Substitutions in a nanobody designed against a bacterial P-II family nitrogen regulator

The target, a bacterial P-II family nitrogen regulator, had the sequence: MKMVTAIIKPFKLDDVREALSAIGVQGVTVTEVKGFGRQKGHTELYRGAEYVVDFLPKVKLELAIDDDVVDQAIEAISSKANTGKIGDGKIFVSPLDQVIRIRTGESGSEAL

The starting binder, a nanobody (VHH), had the sequence: QVQLQESGGGLVQAGDSLRLSCTTSGSISRIKSMGWFRQAPGEEREFGASILKLGSTFYADSVKGRFTISRDNAKNTVYLQMNSLKAEDTAVYYCAASLGYAISKAGGYDYWGQGTQVTVSS

In silico complex, binder last:
Amino acid sequence: MKMVTAIIKPFKLDDVREALSAIGVQGVTVTEVKGFGRQKGHTELYRGAEYVVDFLPKVKLELAIDDDVVDQAIEAISSKANTGKIGDGKIFVSPLDQVIRIRTGESGSEAL
Amino acid sequence: QVQLQESGGGLVQAGDSLRLSCTTSGSISRIKSMGWFRQAPGEEREFGASILKLGSTFYADSVKGRFTISRDNAKNTVYLQMNSLKAEDTAVYYCAASLGYAISKAGGYDYWGQGTQVTVSS
Repeated sequence: MKMVTAIIKPFKLDDVREALSAIGVQGVTVTEVKGFGRQKGHTELYRGAEYVVDFLPKVKLELAIDDDVVDQAIEAISSKANTGKIGDGKIFVSPLDQVIRIRTGESGSEAL
Repeated sequence: QVQLQESGGGLVQAGDSLRLSCTTSGSISRIKSMGWFRQAPGEEREFGASILKLGSTFYADSVKGRFTISRDNAKNTVYLQMNSLKAEDTAVYYCAASLGYAISKAGGYDYWGQGTQVTVSS
């Protein structure tokens, strides 16, 4: 079992969600976030001093999935979120020790 | 270790077609994407095309519609079909493999072939 976390450009959210749905991933949590990285904000000059305005809106997706779905999920996210430009984001894959469905107490792959 | 071997380069005339092949060997199960890059003399290495493990394809604008990347998993071989070749396509073509789902950025590719020369005369 893995947690897949993706930080993507907000305007790519609908395309990524649709691609994940198409491969059978239904449980996706979405959080609005702000990111700083190589996609610099704009550089402004004020009275001859340069400064950088640096946080941009991003969207975080989180999905808990079985190991055998991970490659499909990564390819779906990568293919739809990619623009080829700075700020396309990142995908993180982390192991999950346990997943529990709150309503039933089911655990592991049954809780997905 | 992954080893990559390109083949199929050569001298052709403008308008001709060529198919490049890249055979992979070694620890290939961890490869997540394959790509073709090219480098003309005195130029930086330039993205051409890439294919992800499950078949998604990407192309540089300069080759879109003329080049097609494909794969034969039974032969561990990735192909670049190059149609309507132009003199500006003259370059050394490199096959590359990524463990990390690289698309268009050379820095995301972990293994590189030796290159095959493609020369297009006008």

The site considered here comprised the target's helical residues Asp71, Gln72, Ile74, Glu75, Ser78 and Ser79 and its loop residues Asn82 and Gly84, a largely polar surface with two acidic side chains. Residues are numbered sequentially along each chain, without an antibody numbering scheme. All structures and effects on binding were computed, and none was measured. Each design was compared with its parent, the best design up to that point.

The starting nanobody had no reliable placement on the target, so none of its residues had assignable contacts. The first design, Y101N, exchanged an aromatic ring in its CDR3 for a short amide. Computed binding went down, and the placement remained uncertain.

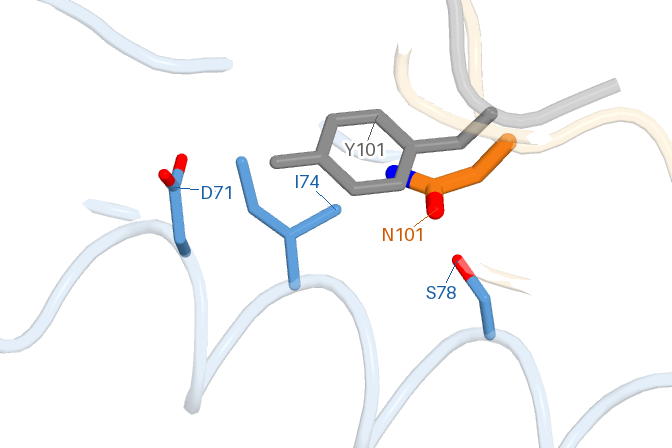
Y101N with target Asp71, Ile74 and Ser78, with the old side chain in gray, the new one in orange and target residues in blue. Only one of the repeated predictions is pictured each time, with dashes for its possible hydrogen bonds; only those that persist from model to model count as bonds in the text.

In CDR2, L54N replaced a hydrophobic leucine with a polar residue of similar size. The substitution was predicted to be harmful, and no dependable pose emerged to explain why.

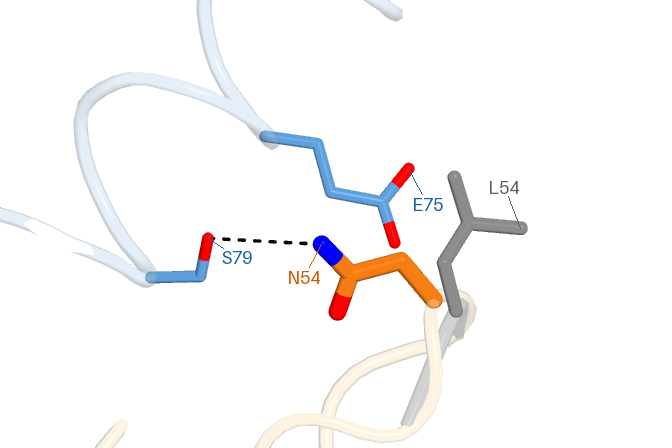
L54N with target Glu75 and Ser79, the parent overlaid on the new pose.

L54R put a long, positively charged side chain at the same position. This was computed to be unfavorable. Arginine can pair with acidic residues, but no such pairing could be established here.

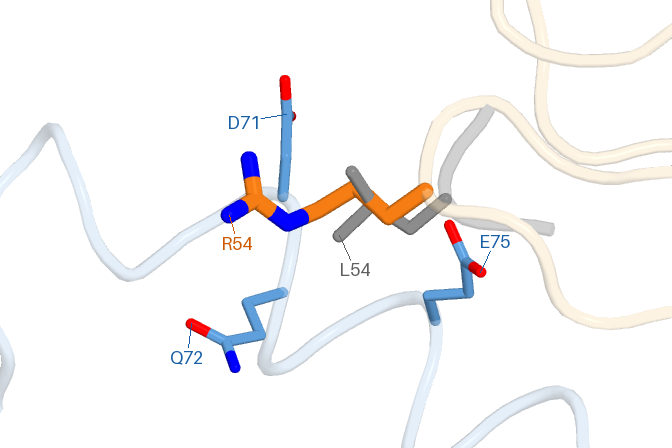
L54R with target Asp71, Gln72 and Glu75.

K32D reversed the charge of Lys32 in CDR1, and computed binding fell. Repulsion from the acidic site was a possible cause, although there was no trustworthy pose to support it.

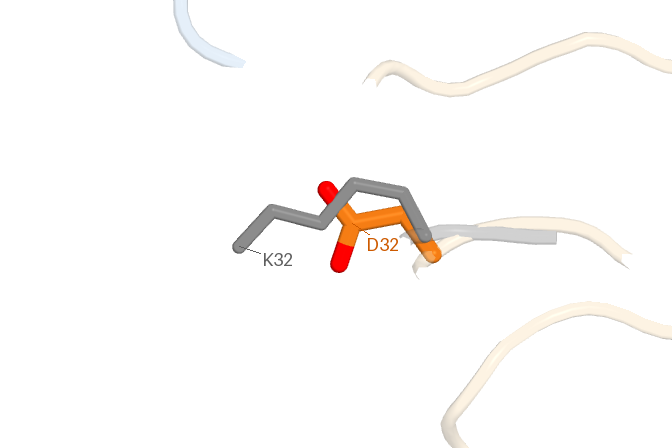
K32D, the parent overlaid on the new pose, with no target residue near enough to draw.

I103D introduced a carboxylate in place of the hydrophobic Ile103 of CDR3. It was predicted to be harmful, and the partners of Asp103 could not be identified.

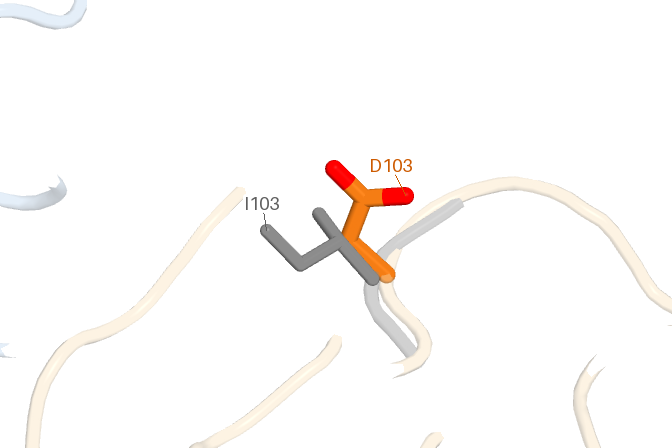
I103D, the parent overlaid on the new pose, with no target residue in drawing range.

Y101R traded the ring of the binder's Tyr101 for a flexible, positively charged side chain. The exchange was computed to be unfavorable and left the pose unresolved. With both asparagine and arginine faring worse, the ring itself may have mattered.

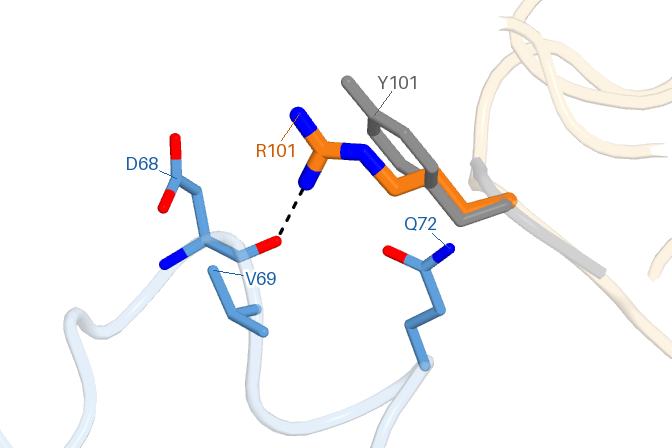
Y101R with target Asp68, Val69 and Gln72, the parent overlaid on the new pose.

S56G removed the side chain of Ser56 in CDR2. Computed binding went down, again without a settled pose. The loss of a hydroxyl or a more mobile loop could have been responsible.

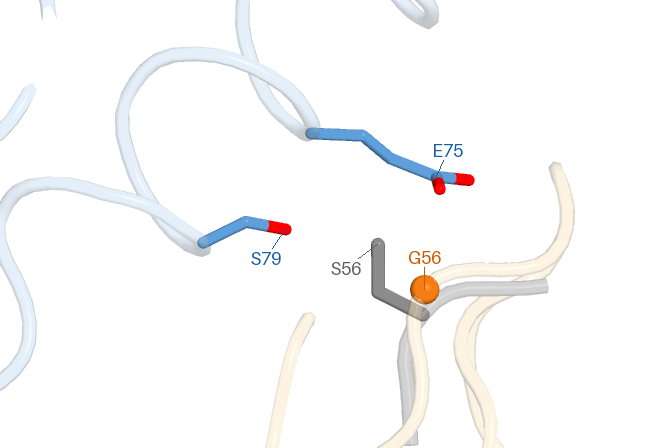
S56G with target Glu75 and Ser79.

At the neighboring CDR2 position, G55L added a bulky side chain where there had been none. This was predicted to be harmful. The contacts were unknown, but glycine allows backbone turns that leucine adopts poorly, and the loop may have needed one.

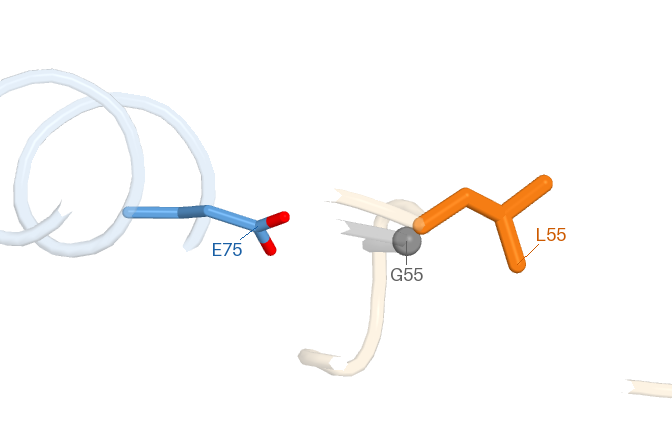
G55L with target Glu75.

L54T gave the binder a smaller, hydroxyl-bearing residue in place of Leu54. Computed binding declined and the placement stayed doubtful, as with the earlier polar replacements there.

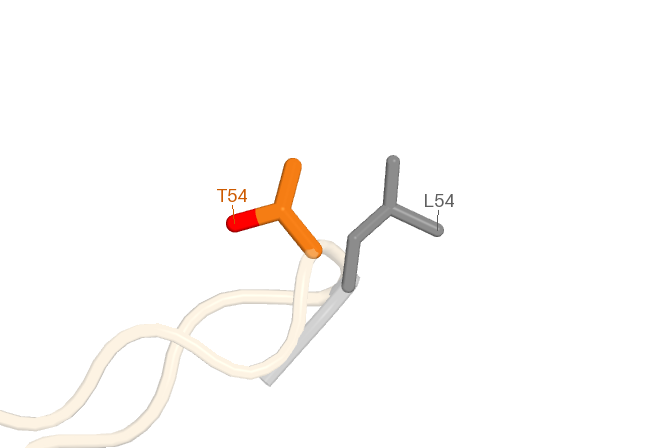
L54T, the parent overlaid on the new pose, with no target residue near enough to draw.

I103N replaced the binder's Ile103 with a neutral amide. It was predicted to be harmless but no improvement, and was not carried forward. Asn103 only grazed target Asn82, perhaps too lightly to add anything.

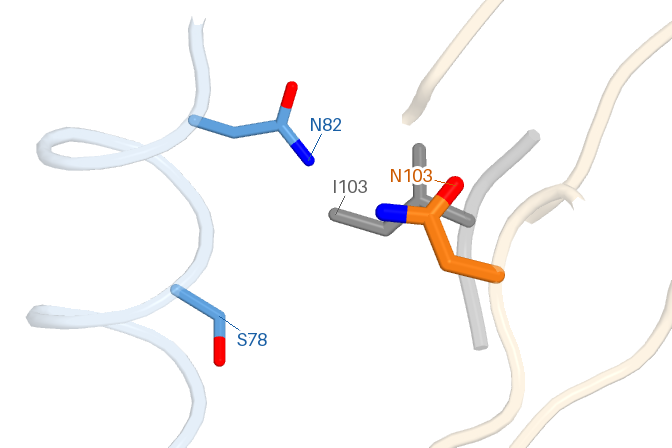
I103N with target Ser78 and Asn82.

L52V shortened Leu52 in CDR2 while keeping it hydrophobic. The design was computed to be unfavorable. Reduced reach was a plausible reason, though no contacts could be assigned to the valine.

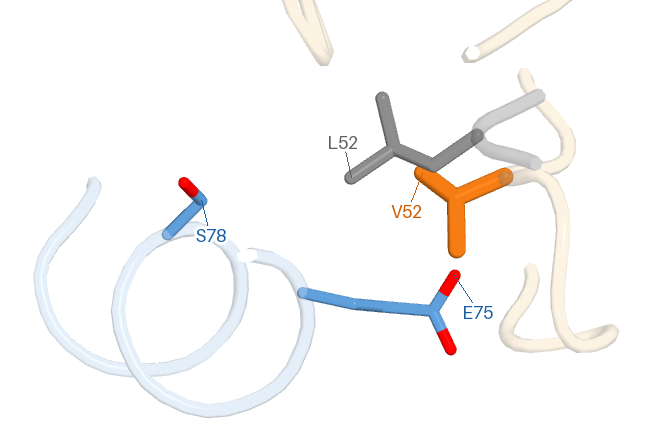
L52V with target Glu75 and Ser78.

L54H substituted a polar aromatic ring for the binder's Leu54. Computed binding dropped, and the modelled complex was too uncertain to supply a cause.

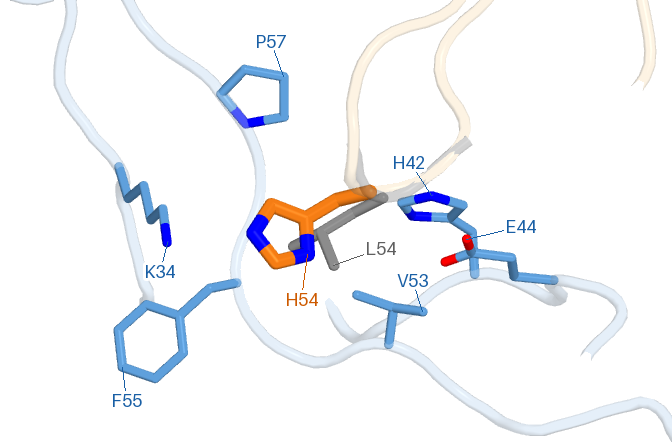
L54H with target Lys34, His42, Glu44, Val53, Phe55 and Pro57, the parent overlaid on the new pose.

I103V trimmed one carbon from the binder's Ile103. It was predicted to be harmful and gave no credible pose. Since asparagine had been tolerated while valine and aspartate had not, neither size nor hydrophobicity alone accounted for this position.

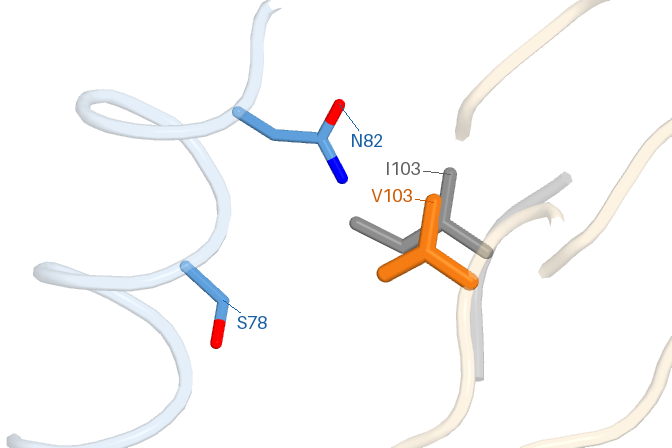
I103V with target Ser78 and Asn82.

L54F substituted a nonpolar aromatic ring for Leu54, with the starting nanobody still the parent. Computed binding went up sharply, and this design became the new parent. The binder now had a defined pose, in which Phe54 lay against target Asp71, Gln72 and Glu75 and its backbone formed a hydrogen bond with Glu75. Even charged and polar side chains have nonpolar carbon stems, and on adjacent helical turns these can form a platform for a flat ring. Phenylalanine probably covered that platform better than leucine, whereas asparagine, arginine, threonine and histidine may have been too polar to bury there. The histidine result suggested that a ring alone was insufficient.

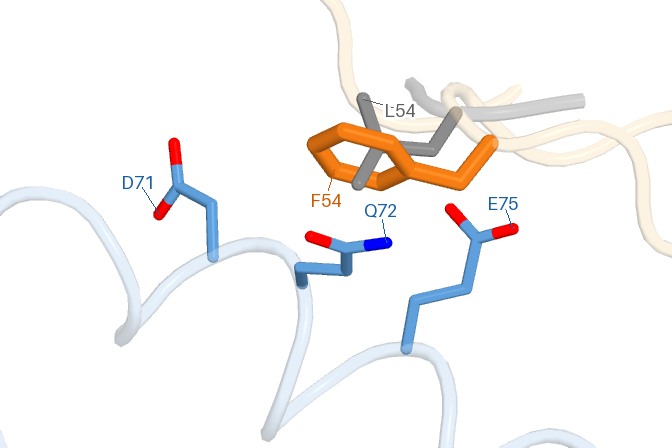
L54F with target Asp71, Gln72 and Glu75.

S56N altered the binder's Ser56, which in the new parent formed hydrogen bonds to target Glu75 through both its backbone and its side chain. The substitution was computed to be favorable and was kept, making L54F+S56N the parent. Asn56 retained a side-chain hydrogen bond to Glu75 and also rested against target Ser79, although the backbone bond was absent from this model. The longer amide apparently reached the next turn of the helix while still offering a donor to the carboxylate.

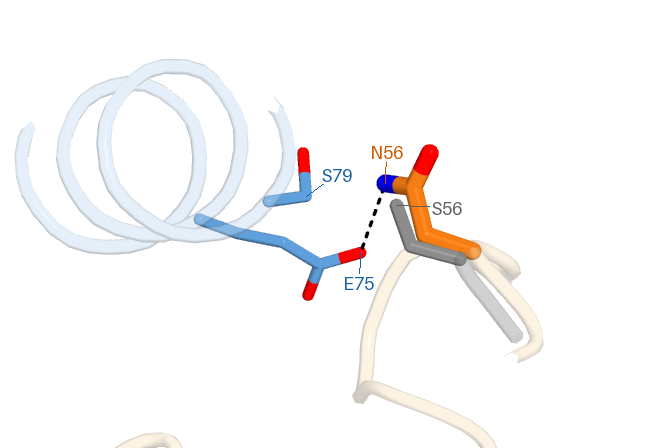
S56N with target Glu75 and Ser79.

F58H changed Phe58 of CDR2, whose ring sat against target Ser79. This was predicted to be helpful, and the parent became L54F+S56N+F58H. His58 preserved the packing and added a hydrogen bond to Ser79. The likely advantage was that an imidazole can engage a serine hydroxyl through its nitrogens, which a phenyl ring lacks. The predictions thus preferred histidine at binder position 58 and phenylalanine at 54, suggesting that the choice of ring depended on whether it faced a hydrogen-bonding group or the carbon stems of side chains.

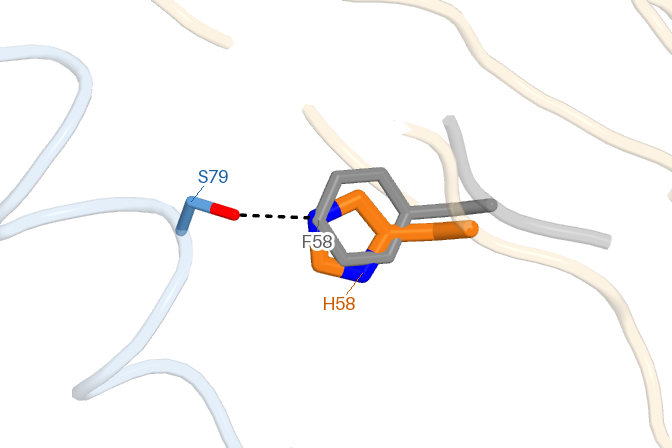
F58H with target Ser79.

Y101R was then made in this parent, where the binder's Tyr101 formed a hydrogen bond with target Asp71 and leaned on Ile74 and Glu75. Computed binding went down steeply, and the substitution was discarded. The nanobody could no longer be placed with confidence. Arginine might in principle have paired with either acidic residue, but it probably could not reproduce the combination of a rigid ring against Ile74 and a hydroxyl positioned for Asp71.

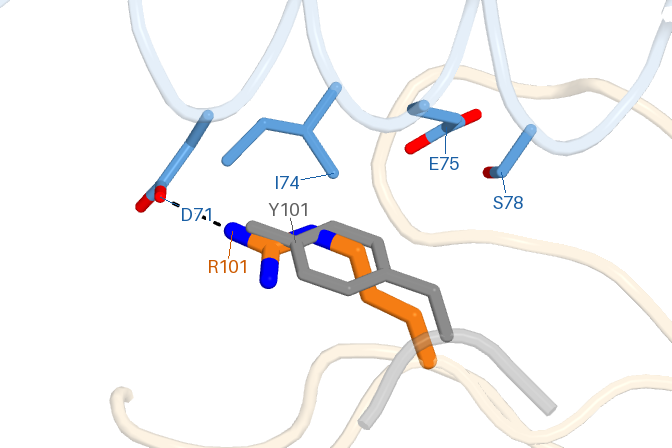
Y101R with target Asp71, Ile74, Glu75 and Ser78.

N56L put a hydrophobic residue of similar size in place of the binder's Asn56, which in this parent touched target Ser79 and bonded to Glu75 through both backbone and side chain. The design was computed to be strongly unfavorable, so the parent was retained. Leu56 made only marginal contact with target Glu75, Ala76 and Ser79. Both hydrogen bonds were gone, as was the one from the backbone of the binder's Gly55 to Glu75. Replacing one polar side chain seemed to have disturbed the loop's wider hold on the glutamate. This reading also fitted the earlier loss with glycine, which likewise lacks a side-chain donor.

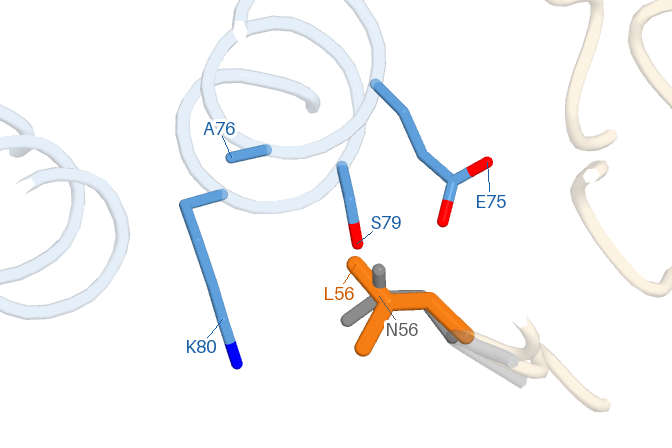
N56L with target Glu75, Ala76, Ser79 and Lys80.

The best design overall was L54F+S56N+F58H. Its computed binding was far better than that of the starting nanobody, and its interface was predicted with moderate confidence.

Its sequence was: QVQLQESGGGLVQAGDSLRLSCTTSGSISRIKSMGWFRQAPGEEREFGASILKFGNTHYADSVKGRFTISRDNAKNTVYLQMNSLKAEDTAVYYCAASLGYAISKAGGYDYWGQGTQVTVSS

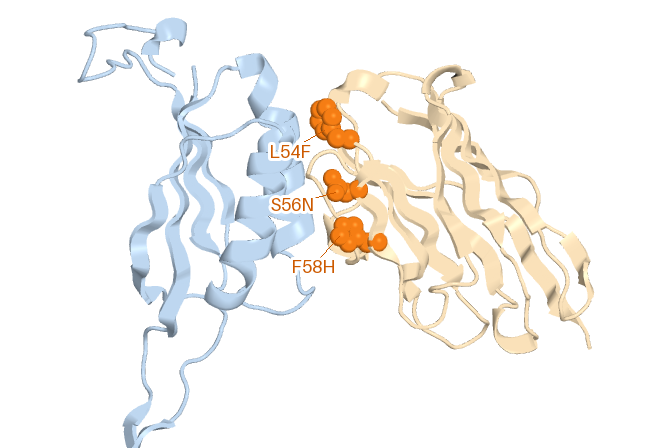
The whole final complex, with the target in pale blue, the binder in pale orange and the side chains of L54F+S56N+F58H as orange spheres.

Taken together, the predictions favored a binder that surrounded target Glu75 with hydrogen-bond donors from CDR2. The backbones of Lys53, Phe54, Gly55 and Asn56 all bonded to it, as did the Asn56 side chain, while Leu52 packed alongside. Target Asp71 provided a second anchor, forming salt bridges with the binder's Lys32 and Lys53 and a hydrogen bond with Tyr101. Beyond the helix, Ile103 of CDR3 met target Asn82, and Lys105 bonded to the backbone of target Gly84.

The side chains that raised predicted binding were a nonpolar aromatic ring at binder position 54, a hydrogen-bonding amide at 56 and a polar ring at 58. The predictions also favored keeping Lys32, Leu52, Gly55 and Tyr101, with either isoleucine or asparagine at 103. They disfavored polar residues at 54, leucine at 55, glycine or leucine at 56, shortening to valine at 52 or 103, aspartate at 32 or 103, and loss of the ring at 101. Although the site was acidic, arginine was predicted to be harmful at both 54 and 101, where packing against the helix appeared to matter more than added positive charge.